The target is the chi subunit of DNA polymerase III from Pseudomonadota.

Target sequence: MARVQFYHNAENPLALACELAARAYASGRRVAVRVPGPAAARELDQLLWSFEPLLFVPHVMADAPLAARTPVVIGDAARTTRWPHAELLFNLADDIPPDFERFRMLVEIVGQSEAMKIPARARWAHYKQRELPLQAFDAVRREAL

Starting binder: MAFNFSDLSIEPRIRMLRRALAFYREALRYDAGDDFLAHRYARIIRAIERELRRLEREDDDRR

Backbone model:
């Protein structure tokens, strides 16, 4: 059964995704990061290389040959229909990820703009209607709501 | 609280770097025909090996 966590009010959603992916990697977990488009994927790739220089978090695009063996995979919502991982799915896109229930945990990462918040409220309502285990955190304060 | 690699104790840091090293060694073997990727992976491997040697010496000095 998939559990759902919302990290909302993020000042920089991609930077938060890096931090959470690094924590997951340090704990021995595999992460799939779903982003809204190819520009966000490139930015996340660059951030993962630079945000902690001595960390060396292994990451590739989800369609790369080594994706199934890589701790962190990145895919944009339009191109990535299947994921090699089943542990953690991070969603930075506006829609409900297809087949997210196969993951142990779905992590919704939502920024401060209304353009991100409005679709995120619809996703929250969907998960709540589904009666999924659902938890929210304020990304600035790092507190449960 | 932001993630900071240096806040971890020595043993978890060594484990994380060994996992990354194994991955990049495999990636280098798989992509050996791509000069750009091969050079990139080789640089990453050398950087990881340097940091592992540093941490392993530090760990030994504590004993």
């Amino acid at each position: 059964m998939a559990r759902v966590q919302f990290y909302h009010n993020a000042e920089n959603p991609l930077a938060l995704a890096c931090e959470l992916a690094a924590r997951a990697y340090a704990s021995g977990r595999r992460v799939a990061v779903r982003v809204p488009g190819p520009a966000a994927a490139r930015e996340l790739d660059q951030l993962l290389w630079s945000f902690e220089p001595l960390l060396f978090v292994p990451h590739v695009m989800a369609d790369a040959p080594l994706a199934a063996r890589t701790p962190v995979v990145i895919g944009d919502a339009a191109r990535t229909t299947r994921w090699p991982h089943a542990e953690l799915l991070f969603n930075l896109a506006d829609d409900i990820p297809p087949d997210f229930e196969r993951f142990r945990m779905l992590v919704e990462i939502v920024g401060q703009s209304e353009a991100m918040k409005i679709p995120a409220r619809a996703r929250w309502a969907h998960y709540k209607q589904r009666e999924l285990p659902l938890q929210a955190f304020d990304a600035v304060r790092r507190e449960a709501l | 609280m932001a993630f900071n690699f240096s806040d971890l104790s020595i043993e978890p840091r060594i484990r994380m770097l060994r996992r990354a090293l194994a991955f990049y060694r495999e990636a280098l073997r798989y992509d050996a025909g791509d000069d750009f990727l091969a050079h990139r992976y080789a640089r990453i491997i050398r950087a990881i090996e340097r940091e592992l040697r540093r941490l392993e010496r530090e760990d030994d000095d504590r004993r």

All structures and binding outcomes here are computed predictions, not laboratory measurements.

## Candidate 1: p.Met1Gln/p.Phe5Leu/p.Glu51Trp

The starting binder is the first reference, the design to beat. Its Met1 grazes target Glu19, Arg23 and Arg142, its Phe5 rests on target Leu54 and Leu55, and its Glu51 also meets Leu54. Together, the changes are predicted to impair binding. No reliable bound structure emerges, so contacts cannot show which is responsible.

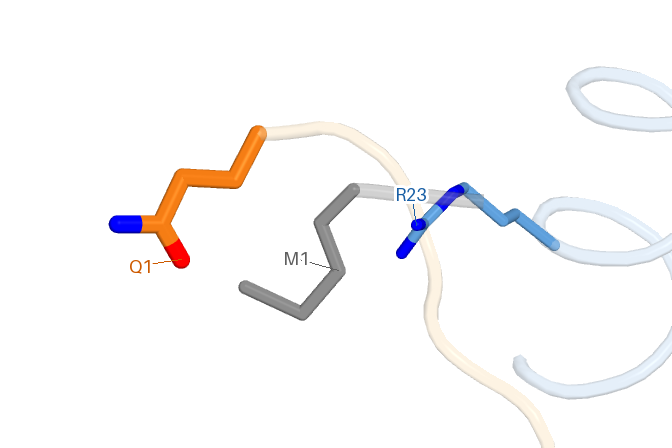
p.Met1Gln near target Arg23, overlaid on the reference pose, with the old side chain gray, the new one orange and target residues blue. Here and below, any dashes link polar atoms that lie close in one sampled model; only those that persist from model to model count as bonds in the text.

## Candidate 2: p.Ala20Val

Binder Ala20, in helix 1, sits against target Pro58 and makes a backbone hydrogen bond with target Tyr25. This small addition is predicted to impair binding severely. The binder can no longer be placed with confidence, perhaps because branched valine needs more room than the site offers.

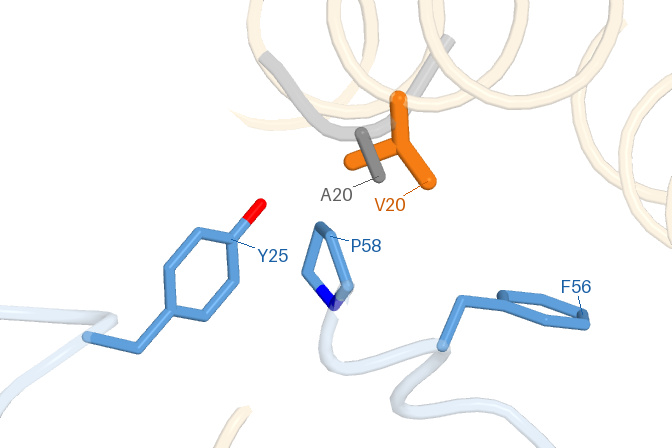
p.Ala20Val beside target Tyr25, Phe56 and Pro58.

## Candidate 3: p.Tyr24Phe

Binder Tyr24 lies against target Trp49 and Pro58. Removing its hydroxyl is predicted to improve binding, and this candidate becomes the reference.

The new phenylalanine meets target Trp49 and Phe56, and binder Arg40 gains a salt bridge to target Asp45, although binder Ala20 loses its hydrogen bond and close packing. A purely nonpolar ring probably suits this aromatic patch because it has no hydroxyl to pull out of water.

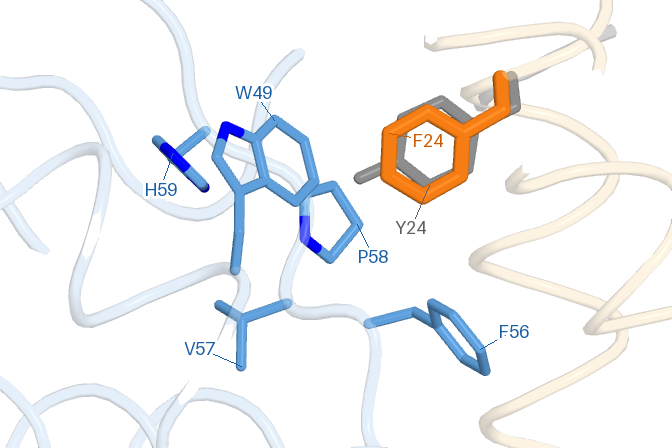
p.Tyr24Phe among target Trp49, Phe56 and Pro58.

## Candidate 4: p.Met1Ile/p.Ala20Phe

Binder Met1 skims target Glu19, Arg23 and Arg142, while binder Ala20 now only brushes target Tyr25, Phe56 and Pro58. The pair is predicted to impair binding greatly, and yields no dependable pose. As with valine, crowding at position 20 is plausible: light contact need not mean spare room.

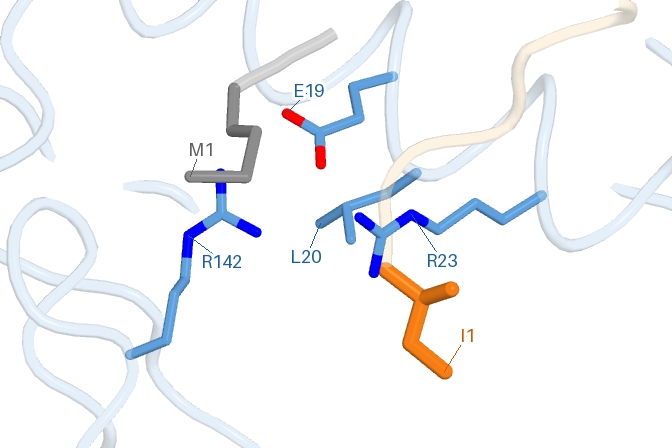
p.Met1Ile on the reference pose, near target Glu19, Leu20, Arg23 and Arg142.

## Candidate 5: p.Leu17Pro/p.Phe24Lys/p.Tyr30Leu

Along binder helix 1, Leu17 touches target Phe56, Phe24 meets target Trp49 and Phe56, and Tyr30 covers target Pro65 and Leu66 while hydrogen bonding to Arg69. Predicted binding is sharply impaired, and the placement is uncertain. Proline may disrupt the helix, lysine brings charge to an aromatic patch, and leucine cannot keep the hydrogen bond. Any of these could contribute.

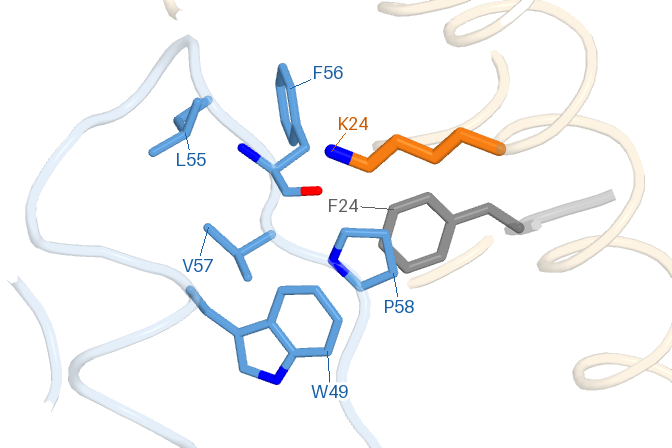
p.Phe24Lys on the reference pose, with target Trp49, Phe56 and Pro58.

## Candidate 6: p.Met1Phe/p.Phe5Leu

In the binder's opening loop, Met1 lightly touches target Glu19, Arg23 and Arg142, and Phe5 leans on target Leu54 and Leu55. These changes are predicted to impair binding. Binder Phe1 only grazes target Glu19 and Arg142, and binder Leu5 keeps the same leucine partners, so the contacts offer no clear explanation.

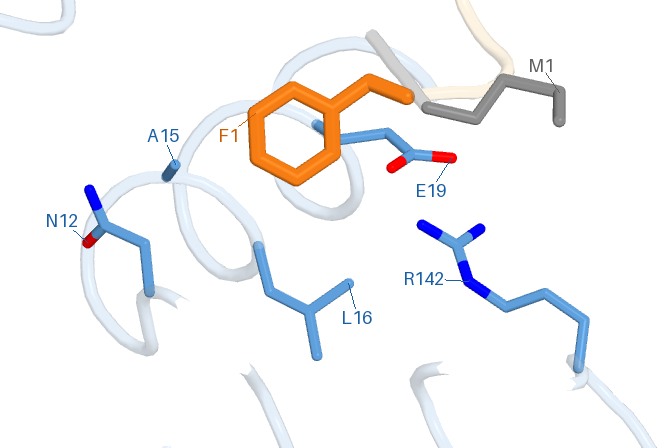
p.Met1Phe near target Leu16, Glu19 and Arg142.

## Candidate 7: p.Phe24Asp/p.Glu26Asp/p.Ile44Val

Binder Phe24 and Ile44 both press against target Trp49 and Phe56, while binder Glu26 touches target Leu66 and forms a salt bridge with target Arg69. The prediction is heavily impaired binding, with no trustworthy pose. All three side chains shrink, and replacing a ring with a charge beside the target's aromatics is probably costly, though that change is not isolated.

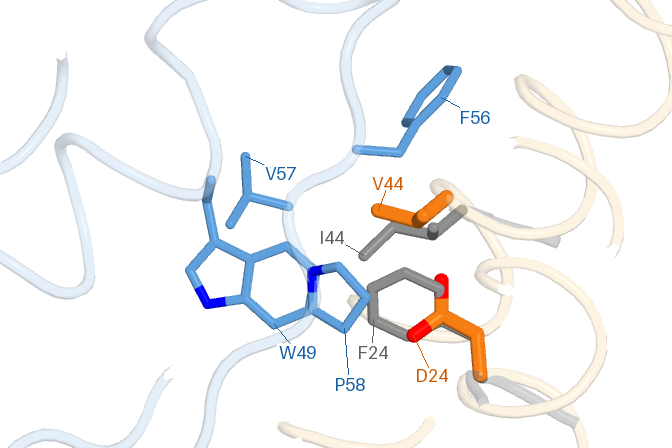
p.Ile44Val and p.Phe24Asp beside target Trp49, Phe56, Val57 and Pro58.

## Candidate 8: p.Asn4Ile/p.Met16Ile

Binder Asn4 just reaches target Glu52. Binder Met16 contacts target Tyr25, Ala26 and Leu55, with a backbone hydrogen bond to Tyr25. The two isoleucines are predicted to improve binding, and both carry forward.

Binder Ile4 remains peripheral, Ile16 keeps its packing with target Tyr25 and Ala26, and binder Phe3 gains a backbone hydrogen bond with target Glu19. Binder Leu17 loses target Phe56, and binder Arg40 loses its salt bridge. The loop may settle better, but this mixed exchange leaves the cause unclear.

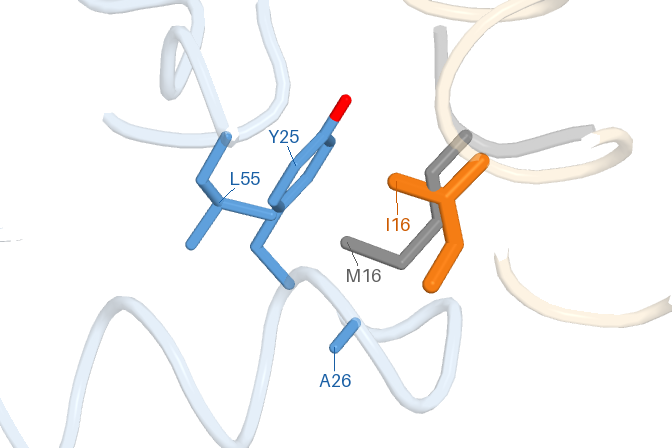
p.Met16Ile against target Tyr25, Ala26 and Leu55.

## Candidate 9: p.Phe23Arg/p.Asp60Arg

Binder Phe23 nestles against target Pro58 and Thr70, whereas Asp60, late in binder helix 2, has no lasting target contact. Arginine at both sites is predicted to impair binding strongly. No convincing pose results. Losing the ring is the likelier cause, especially as its replacement puts positive charge near target Arg69.

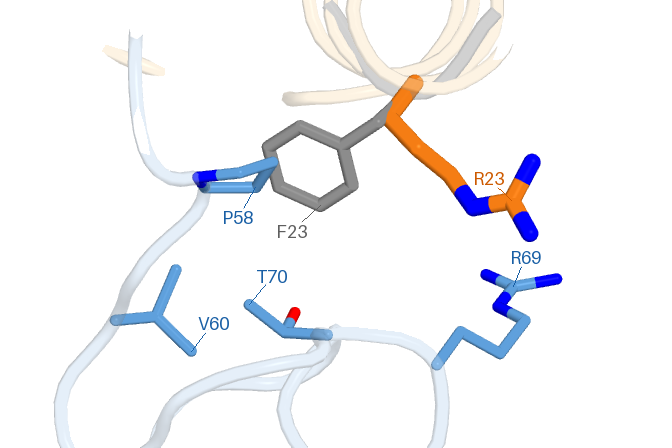
p.Phe23Arg on the reference pose, with target Pro58, Val60, Arg69 and Thr70.

## Candidate 10: p.Ile14Lys/p.Phe23Arg/p.Asp60Arg

The same arginines return with a lysine at binder position 14. Of the original residues, only Phe23 steadily touches the target, at Pro58 and Thr70. Again the changes are predicted to impair binding severely. The pose stays unresolved, and the added lysine presumably does nothing to replace the ring's packing.

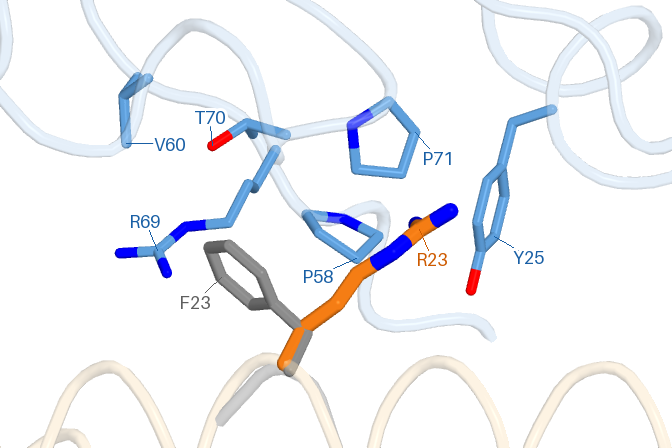
p.Phe23Arg on the reference pose, amid target Tyr25, Pro58, Arg69 and Thr70.

## Candidate 11: p.Phe3His/p.Phe23Arg

Binder Phe3 lies across target Ala22, Arg23 and Ala26, with a backbone hydrogen bond to Glu19, and binder Phe23 covers target Pro58 and Thr70. Replacing both greatly impairs predicted binding and leaves no reliable pose. Binder Arg23 is common to this candidate and the previous two, which makes it the main suspect without proving the case.

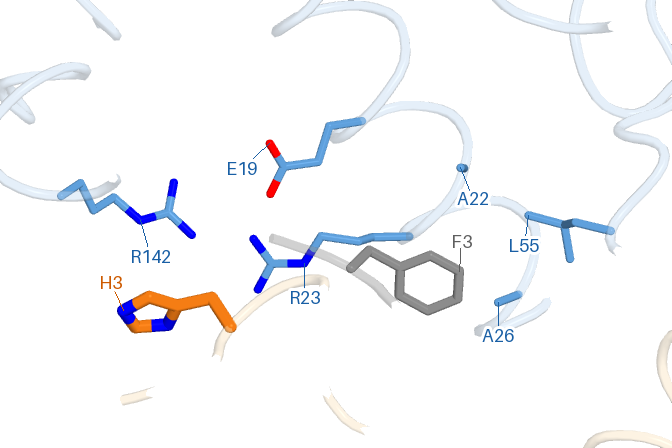
p.Phe3His on the reference pose, near target Glu19, Ala22, Arg23 and Ala26.

## Candidate 12: p.Met1Asn/p.Ile16Val/p.Arg40Met

Binder Met1 brushes target Glu19, Arg23 and Arg142, binder Ile16 sits on target Tyr25 and Ala26, and binder Arg40 lies against target Trp49. Predicted binding is essentially unchanged, so the reference stays.

In a shifted pose, Asn1 has no steady partner, Val16 keeps the packing and adds a backbone hydrogen bond with target Tyr25, and Met40 hardly reaches the tryptophan. Binder Ile10 and Glu11 gain contacts around target Ala26 and Ser27, possibly offsetting those that binder Phe3 loses.

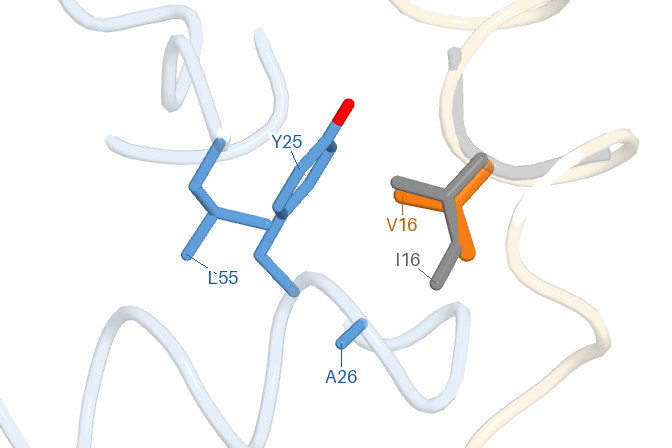
p.Ile16Val beside target Tyr25, Ala26 and Leu55.

## Candidate 13: p.Phe3Arg/p.Glu51Gln

Binder Phe3 engages the target helix at Glu19, Ala22, Arg23 and Ala26, and binder Glu51 touches target Leu54. This pair is predicted to improve binding and joins the reference.

Binder Arg3 merely skims target Glu52, and Gln51 stays on target Leu54. Binder Ile4, however, now lies against target Ala22 and Arg23 and makes a backbone hydrogen bond with target Glu52. The gain may come from a rearranged loop, in which a neighbor takes over part of the ring's job.

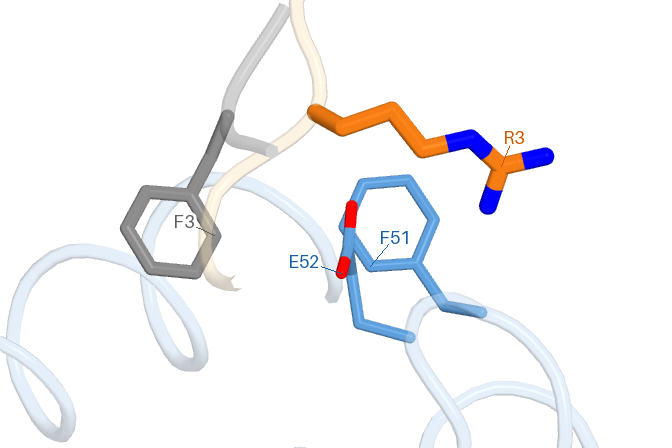
p.Phe3Arg near target Phe51 and Glu52, with the old binder overlaid on the new pose.

## Candidate 14: p.Ala2Gly/p.Asp31Tyr/p.Ile44Thr

Binder Ala2 grazes target Arg23, binder Asp31 has no consistent partner, and binder Ile44 contacts target Trp49 and Phe56. The combination is predicted to improve binding, making it the new reference.

Binder Tyr31 reaches target Leu66, Thr44 keeps only target Phe56, and Gly2 lightly touches target Phe51 and Glu52. Tyrosine may extend the nonpolar interface while glycine lets the loop relax, but their contributions cannot be separated.

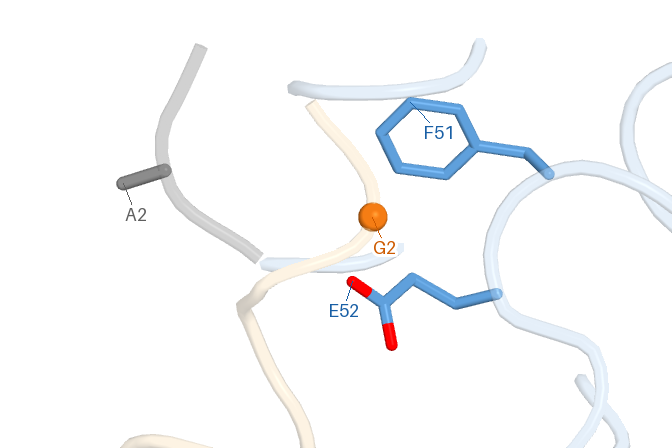
p.Ala2Gly near target Phe51 and Glu52, with the old binder overlaid on the new pose.

## Candidate 15: p.Phe5Leu

Binder Phe5 rests on target Leu54 and Leu55 and has a backbone hydrogen bond with target Glu52. Leucine leaves predicted binding about level and is not kept.

Those contacts survive, though binder Ile16 loses target Leu55 and binder Arg19 loses target Tyr25. A nonpolar side chain seems sufficient here. The predicted losses in candidates 1 and 6 may therefore reflect their other changes, or the earlier loop arrangement.

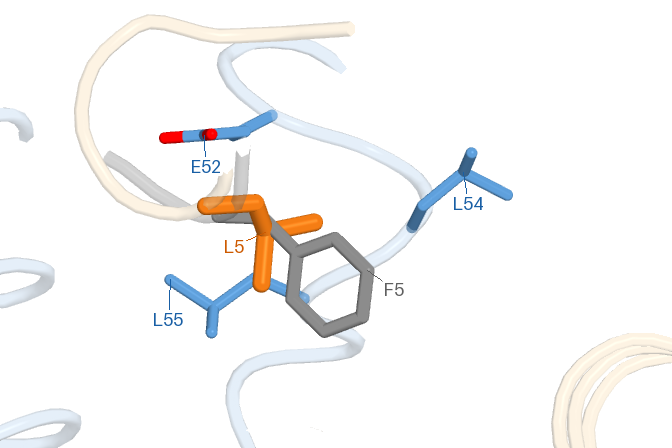
p.Phe5Leu against target Glu52, Leu54 and Leu55.

## Candidate 16: p.Phe24Val/p.Tyr30Phe

Binder Phe24 spans target Trp49, Phe56 and Pro58, and binder Tyr30 lies over target Pro65 and Leu66. The changes are predicted to impair binding substantially.

Phe30 keeps both partners, but Val24 retains only target Phe56. Binder Leu17 and Ala47 lose that same residue, while binder Ile4 picks up target Phe51. Valine is probably too small to fill the patch, although the lost hydroxyl at position 30 could also matter.

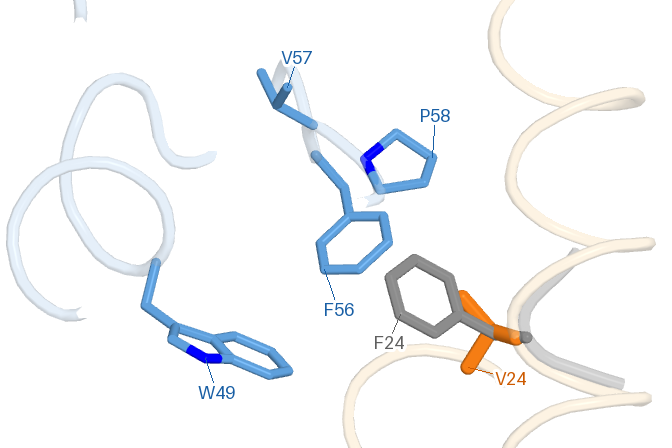
p.Phe24Val among target Trp49, Phe56, Val57 and Pro58.

## Candidate 17: p.Leu8Phe/p.Phe23Lys

Leu8, in the binder's loop, makes no stable target contact, while binder Phe23 sits on target Pro58 and Thr70. A large impairment of binding is predicted.

The pose shifts, with Phe8 meeting target Arg29 and Leu88, and Lys23 touching target Pro58 and Pro71 and hydrogen bonding to the Arg69 backbone. Binder Ile4 loses target Ala22 and Glu52. The new contacts apparently cannot make up for the missing ring and the displaced loop.

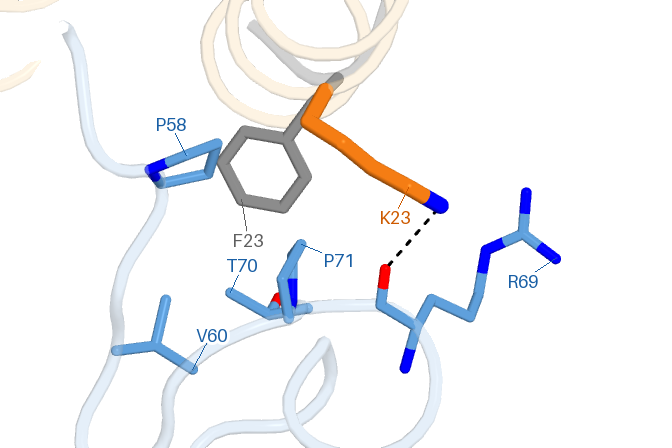
p.Phe23Lys beside target Pro58, Arg69, Thr70 and Pro71.

## Candidate 18: p.Phe23Lys/p.Arg40His

Binder Phe23 contacts target Pro58 and Thr70, and binder Arg40 flanks target Trp49. Changing both is predicted to impair binding markedly. The binder adopts a different pose, in which Lys23 hydrogen bonds to the backbone of target Leu54, and His40 meets target Phe56 and Pro58 and hydrogen bonds to Thr70. This suggests that the original fit is no longer favorable.

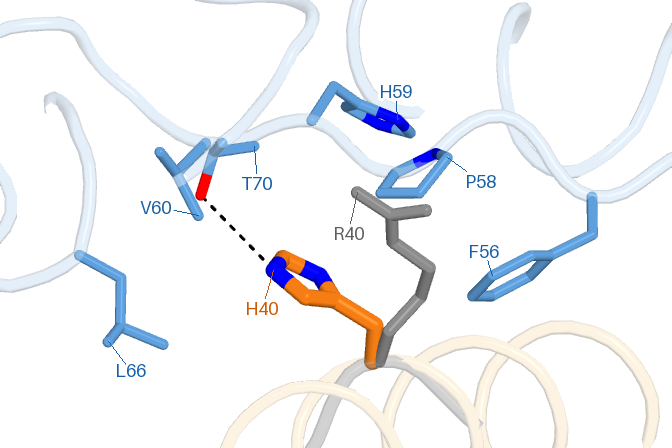
p.Arg40His near target Phe56, Pro58 and Thr70, with the old binder overlaid on the new pose.

## The final design

Candidate 14 is the best overall, with predicted binding far better than the start. It carries p.Ala2Gly/p.Phe3Arg/p.Asn4Ile/p.Met16Ile/p.Tyr24Phe/p.Asp31Tyr/p.Ile44Thr/p.Glu51Gln.

Final binder: MGRIFSDLSIEPRIRILRRALAFFREALRYYAGDDFLAHRYARTIRAIERQLRRLEREDDDRR

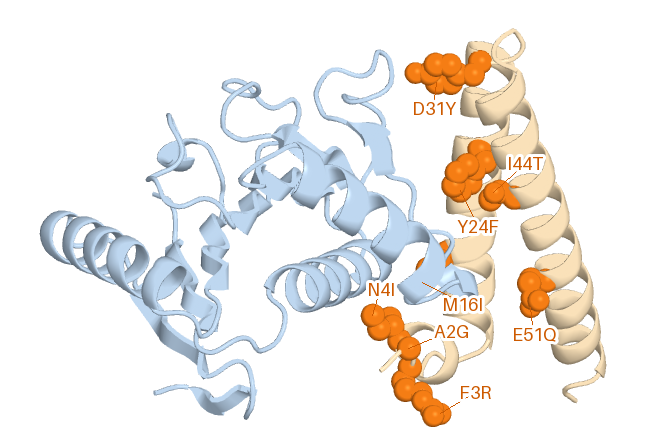
The final complex, with the target pale blue, the binder pale orange and side chains that differ from the start as orange spheres.

## What this target wants

The predictions favor a largely nonpolar face on binder helix 1, centered on Phe23 against target Pro58 and Thr70, and Phe24 against target Trp49, Phe56 and Pro58. On one side, binder position 16 suits an aliphatic residue over target Tyr25 and Ala26. On the other, binder Glu26 pairs with target Arg69, and binder Tyr30 and Tyr31 cover target Leu66.

Binder Leu17, Thr44, Ala47 and Ile48 surround target Phe56. In the binder's loop, the favored arrangement has nonpolar residues at positions 4 and 5, covering target Ala22, Leu54 and Leu55, with backbone hydrogen bonds to target Glu52.

The predictions argue against enlarging binder Ala20. They also disfavor positive charge at binder position 23 and charged or small residues at 24, though that evidence comes from combined changes. The safest course they suggest is to keep the alanine and both rings, and explore the loop and the edges of the interface.